# Side-chain replacements in a minibinder for acireductone dioxygenase

The target is a eukaryotic acireductone dioxygenase, an enzyme of methionine salvage. The site combines a pocket of hydrophobic residues, histidines and arginines with a neighboring helix and a tryptophan-bearing loop.

Target sequence: MKAYWFDNLPGDQRLPHDSGRPVDPEYLAALGVTHYYLPDDLESVDKIAAERSYKNRDQIEISPTLLPGYEEKVKNFFHEHLHEDEEIRYILGGGGYFDVRGKEDDWVRIRLEKGDLMIMPAGIYHRFTTDDQNYTKALRLFKEDPKWTPLKRGEETDANPFRKDYLSTQTPQAA

The binder has 63 residues, with two helices and a short tail.

Starting sequence: GDANKDPSERELDRNQAIFQAMENRYDELKAQIKASGGDPVLQAQADALRDILREFRKLNYPF

Folding the sequences together gives this model.
Amino acid sequence: MKAYWFDNLPGDQRLPHDSGRPVDPEYLAALGVTHYYLPDDLESVDKIAAERSYKNRDQIEISPTLLPGYEEKVKNFFHEHLHEDEEIRYILGGGGYFDVRGKEDDWVRIRLEKGDLMIMPAGIYHRFTTDDQNYTKALRLFKEDPKWTPLKRGEETDANPFRKDYLSTQTPQAA
Amino acid sequence: GDANKDPSERELDRNQAIFQAMENRYDELKAQIKASGGDPVLQAQADALRDILREFRKLNYPF
């Protein structure tokens, strides 16, 4: 896994957009983003899933040949949204970029590839894109009773209880 | 408004409305299951709708 500040420059979303400023794992952890590197280690994935009460799983495979309307779909994936549930993904093949909003509402770009497991908290604004290889295969894990509707960023979603709860975990504490 | 949105944003808004309608129905089924003490026919309907919601999210918001 590689994390850095997004460069905020125009251009294809699937390009690296690397500002040259790295983001360390402690900053990601402070955002509520958890990461493991578990190459070919589904046993550890299963252990994490059990510890976090994940009950169900499926696989996705995204490419121009496997996903009808791929170019339009990849643009749709890149619209900023949140989920009312935490999101856990394990990359089985290829890779992609997961952008998350930092503490000052700035974009952190996270590059995931085979063996990377990432957990994003409910209520974090994020977006996804494949990279310029146009291929991502991932294992998705779900709790028993997930919330399914992704919520586009906007005034209504900013007032969402899961968004508010997330932000309450992000309040700076007095040193 | 909608007239100033690009085609991908209009599709996003439509898909979010579809998600909400299906999830509202799923929540209704969950309430009916609770009220019936766990009716297995209602549970099978909820499971099928959950699987549809999961697939629809995979195609439109996989992450």

All structures and binding effects described here are predicted, not measured. Each trial starts from, and is compared with, the best design so far.

## R57W+L59M

In the binder's second helix, R57 hydrogen-bonds to target H83 and K147, and the L59 backbone to target K73. What do tryptophan and methionine do here?

Predicted binding is weaker. M59 keeps its backbone bond, while W57 touches only target W148. Added bulk at 57 may be responsible, though the pair leaves that open.

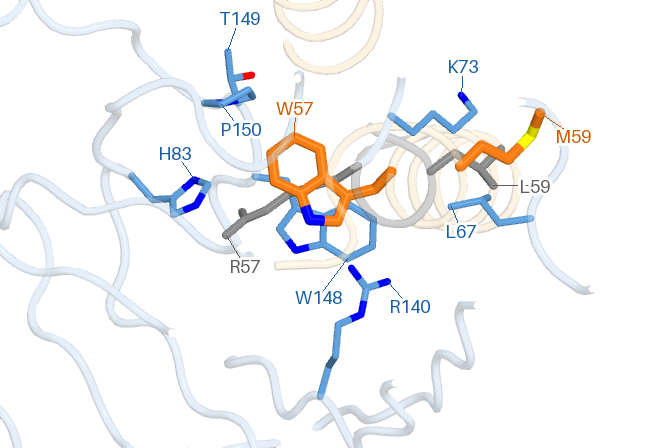
R57W+L59M, with old side chains gray, new ones orange and target residues, including K73, H83 and W148, blue. Here and below, any dashes link polar atoms that lie close in one sampled model; the text goes by what most predictions agree on, which may be fewer bonds.

## Y26Q

Y26, in the binder's first helix, just grazes target D145. How does glutamine compare?

The prediction is essentially unchanged. Q26 finds no lasting partner, suggesting that this position contributes little.

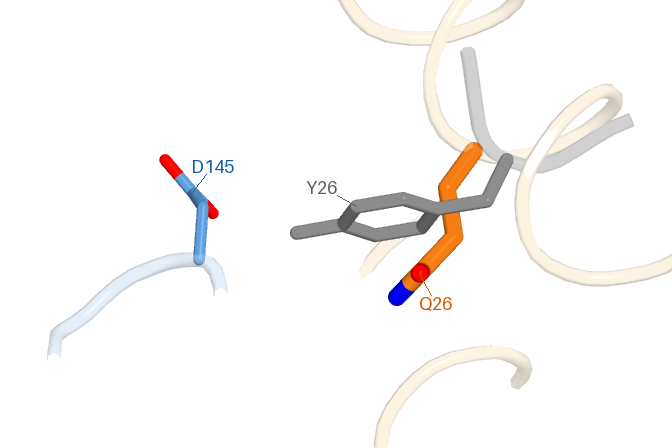
Y26Q beside target D145.

## R54Q+N60L

On the binder's second helix, R54 lies against target D58 and W148, and N60 hydrogen-bonds to target K73. What follows from replacing both?

The pair is disfavored by the calculation. No reliable bound arrangement emerges, so contacts cannot explain the result.

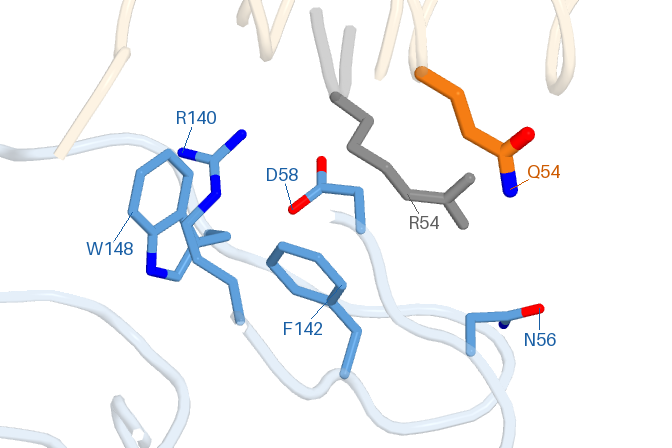
R54Q near target D58, R140 and W148.

## E23D

E23, in the binder's first helix, touches target K147 and hydrogen-bonds to target W148 and T149. What if the acid is one carbon shorter?

Predicted binding is stronger, and E23D is carried forward. D23 keeps the same contacts, while binder Q20 gains a backbone bond to target T149 and binder R54 a salt bridge to target D58. The shorter acid may let the helix settle closer.

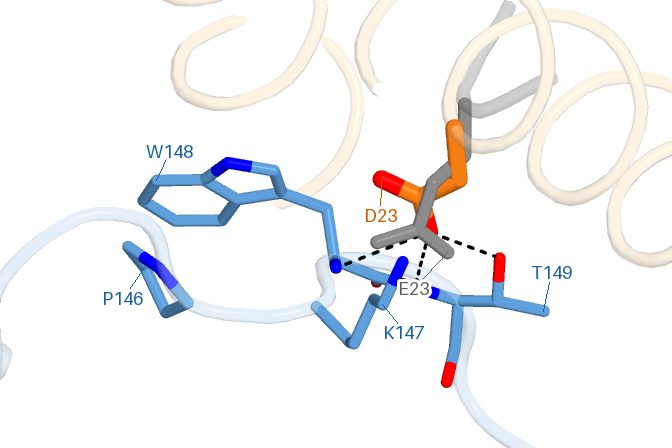
E23D against target K147, W148 and T149.

## N60W+P62Y

Binder N60 bonds to target K73, and P62 in the tail rests on target I60, I62 and F77. How do two aromatics fare?

They come out behind in the prediction. W60 has no stable contact, and Y62 shifts to target W148 and P150, which suggests a displaced tail.

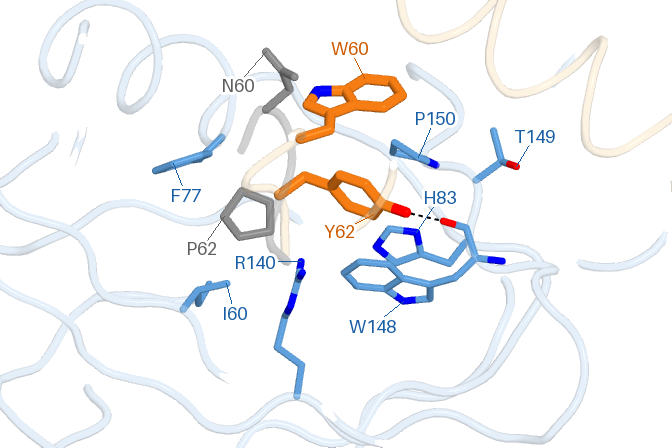
N60W+P62Y among target I60, F77, W148 and P150.

## P62E

What if only binder P62 changes, putting an acid beside hydrophobic target I60, I62 and F77?

This is computed to be unfavorable. E62 keeps a backbone bond to target R140 but leaves the patch for target W148. Proline's compact, rigid ring probably both fits the patch and shapes the tail.

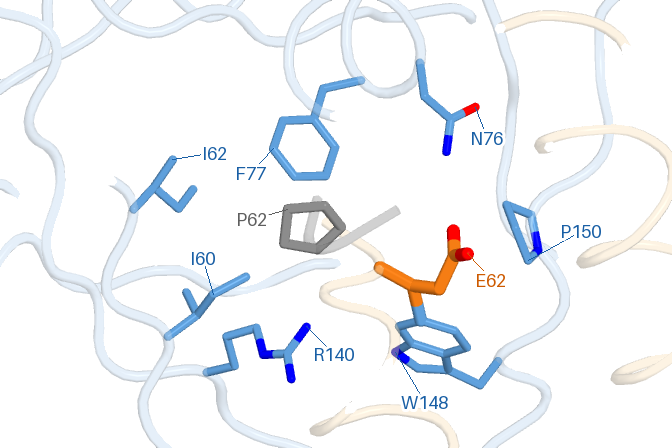
P62E with target I60, F77, R140 and W148.

## L53Q+R57S

Binder L53 and R57 both touch target W148 from the second helix. R57 now also bonds to target H83 and E87, close to positively charged target R140. How do neutral polar residues compare?

The pair comes out ahead in the prediction and is kept. Both still touch target W148, and S57 hydrogen-bonds to target R140. Serine plausibly relieves crowding and charge repulsion, although neither replacement is tested alone.

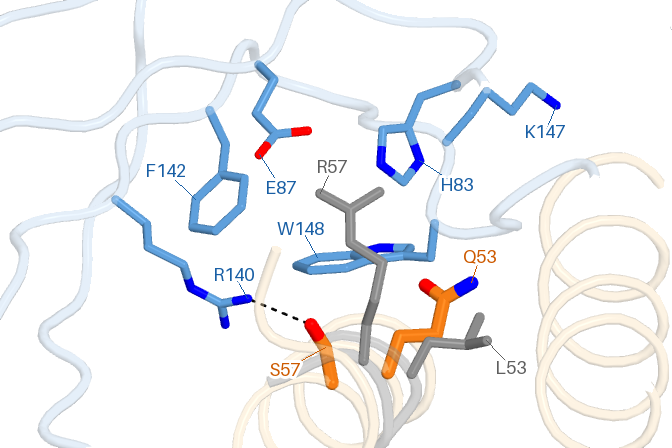
L53Q+R57S near target H83, E87, R140 and W148.

## Q16K+F19I

On the binder's first helix, Q16 contacts target P150 through K152, and F19 covers target W148 through P150. What do lysine and isoleucine change?

Predicted binding stays about level, and neither is kept. K16 only brushes target E156, and I19 touches only target T149. The thinner contacts do not explain the tie.

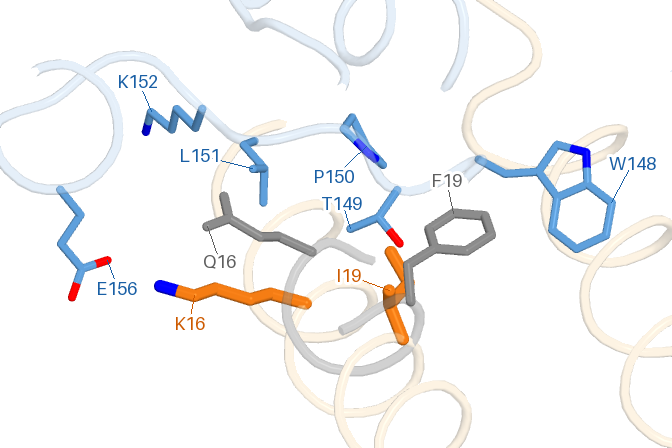
Q16K+F19I along target W148 through K152, with E156.

## E11Q

Binder E11, early in the first helix, touches target N76 near negatively charged target E72. Does removing its charge matter?

The calculation shows little difference, so E11 stays. Q11 still touches target N76, and the repulsion it removes is presumably minor.

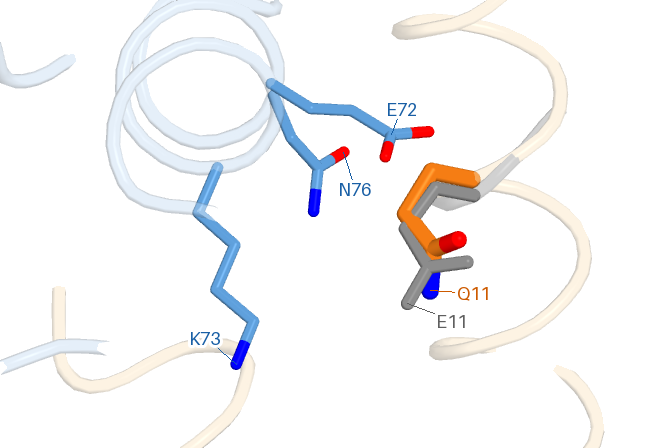
E11Q beside target E72, K73 and N76.

## D23E

Binder D23 touches target K147 and hydrogen-bonds to target W148 and T149. What does restoring glutamate do?

The two are roughly tied in the prediction, and D23 remains. E23 merely skims target K147 and T149. The contacts do not explain the tie, and aspartate's earlier advantage may depend on the surrounding design.

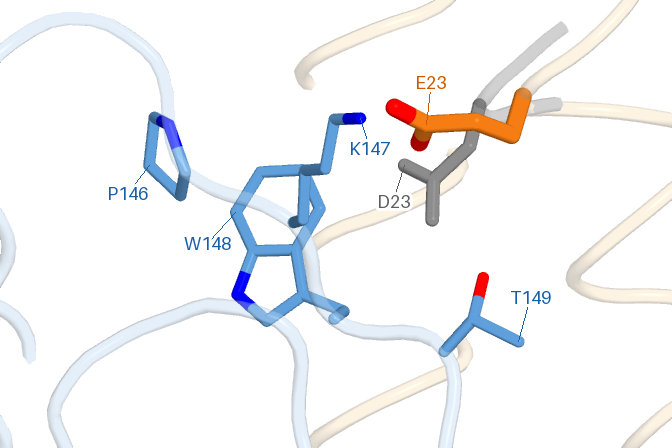
D23E beside target P146 through T149.

## D27W+P62W

D27, in the binder's first helix, forms a salt bridge with target K147, while binder P62 sits on target I60 and F77. What happens with tryptophan at both?

Predicted binding is weaker. W27 lies against target D145 and K147 without the salt bridge, and W62 moves to target P150. Either could matter, and the shift echoes the other proline replacements.

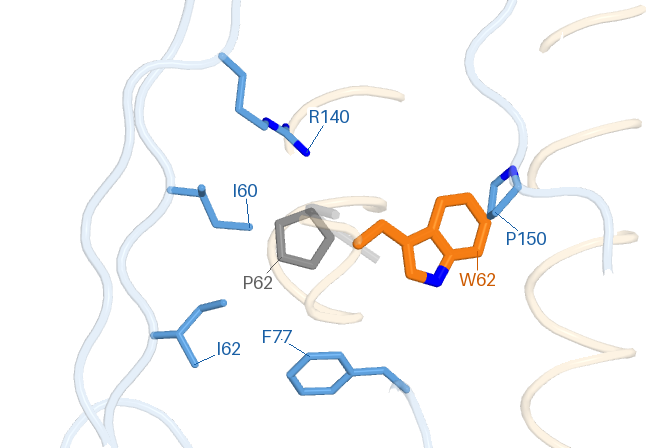
P62W among target I60, F77, R140 and P150.

## S57F

Binder S57 hydrogen-bonds to target R140 and touches target W148. How does phenylalanine fare?

It comes out far behind in the prediction. F57 contacts target H83, R140 and W148, but the hydrogen bond is gone. A bulky ring probably suits this polar recess poorly.

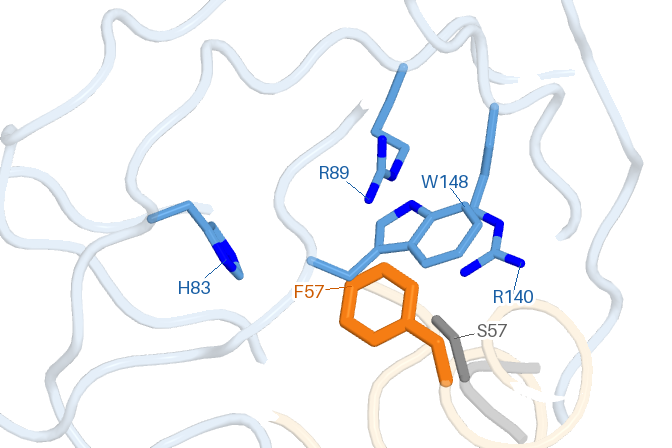
S57F among target H83, R89, R140 and W148.

## K5E+F63Y

K5, in the binder's opening loop, sits near like-charged target K152. The binder's terminal F63 nestles among target I60, I62, F77, R89, F98 and F128. What do a charge reversal and an added hydroxyl bring?

Together they are computed to be unfavorable. E5 has no steady partner, and Y63 gains a backbone bond to target H81 but loses target I62 and F77. The largely hydrophobic pocket may accommodate a hydroxyl poorly.

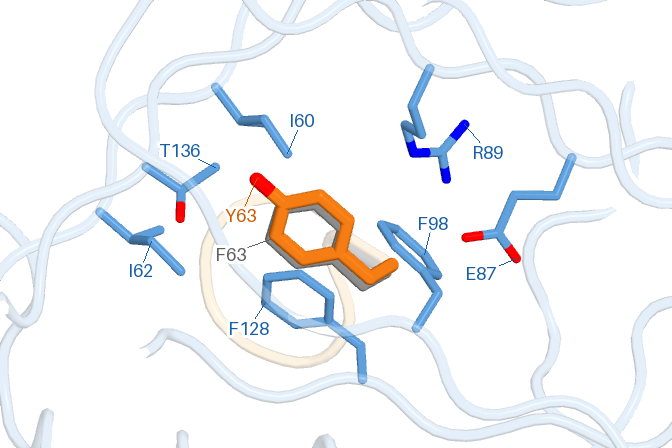
F63Y among target I60, I62, R89, F98 and F128.

## K5E

What does reversing binder K5's charge near target K152 do alone?

Predicted binding hardly moves, and K5 stays. E5 again makes no lasting contact, which points to F63Y as the likely cause of the previous loss.

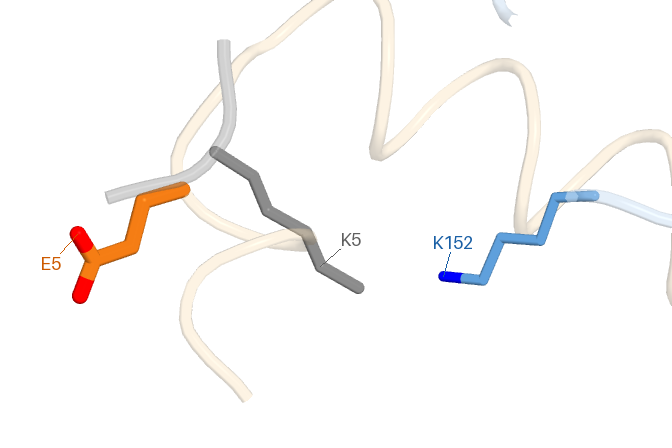
K5E near target K152.

## L12F+Y61Q

L12, in the binder's first helix, lies against target H79, P150 and K152. Y61, in the tail, contacts target N76, F77, H81 and P150. What if one position gains a ring and the other loses one?

The pair is favored by the calculation and carried forward. F12 extends leucine's packing to target N76 and H81, while Q61 keeps the hydrogen bond to target H81 and the contact with P150. Phenylalanine may fill space that tyrosine vacates, but their contributions are not separated.

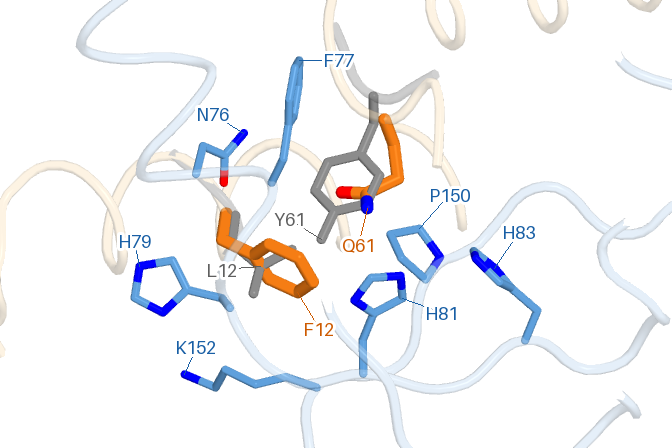
L12F+Y61Q around target N76, H79, H81 and P150.

## R50M+S57W

R50, in the binder's second helix, forms a salt bridge with target D145 and a hydrogen bond with target P146. Binder S57 bonds to target R140. How do two hydrophobic residues compare?

Predicted binding is weaker. M50 touches target P146 and W148, and W57 touches target R140, F142 and W148, but those polar bonds disappear. Their loss, or bulk at 57, is a likely cause.

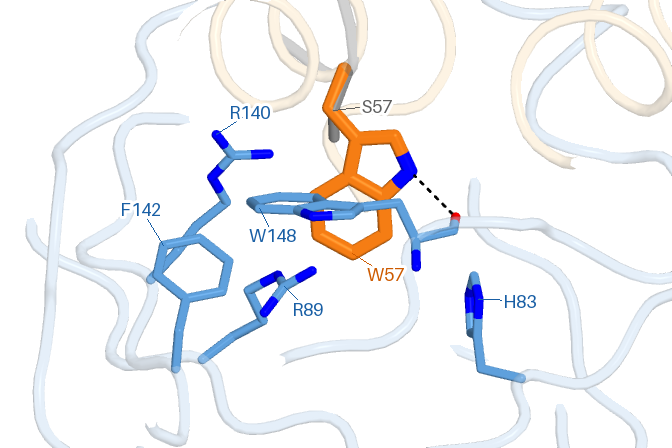
S57W near target R140, F142 and W148.

## What does this target want from a binder?

The best design overall carries L12F+E23D+L53Q+R57S+Y61Q. Its predicted binding is far stronger than the starting design's, and its interface is modelled with confidence.

Final sequence: GDANKDPSEREFDRNQAIFQAMDNRYDELKAQIKASGGDPVLQAQADALRDIQREFSKLNQPF

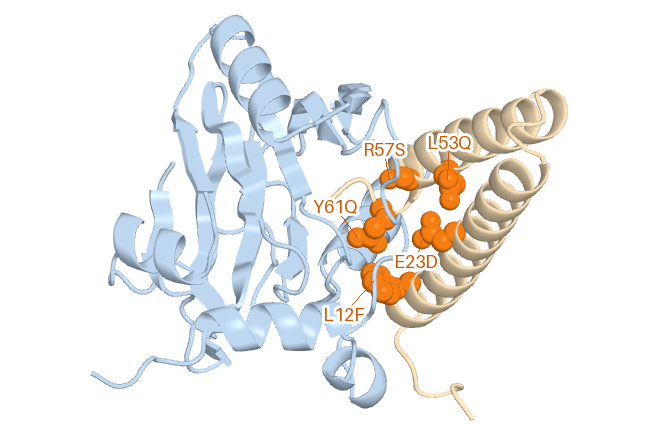
The final complex, with the target pale blue, the binder pale orange and side chains that differ from the start as orange spheres.

The predictions favor a binder tail with proline at 62, against target I60 and F77, and phenylalanine at 63, in the pocket beside target F98 and F128. They favor small, polar serine at binder position 57, facing target R140, in combination with glutamine at 53 against target W148. Phenylalanine at 12 paired with glutamine at 61 suits the surface around target H81 and P150. An acid at 23 meets the target loop at T149, with aspartate at least matching glutamate.

The calculations disfavor aromatic rings at binder position 57, large or charged replacements for P62, and probably a hydroxyl on F63. They also favor keeping the polar binder residues D27, R50, R54 and N60, though that evidence comes only from paired replacements. Binder positions 5, 11, 16, 19 and 26 tolerate the replacements tried, with no predicted gain.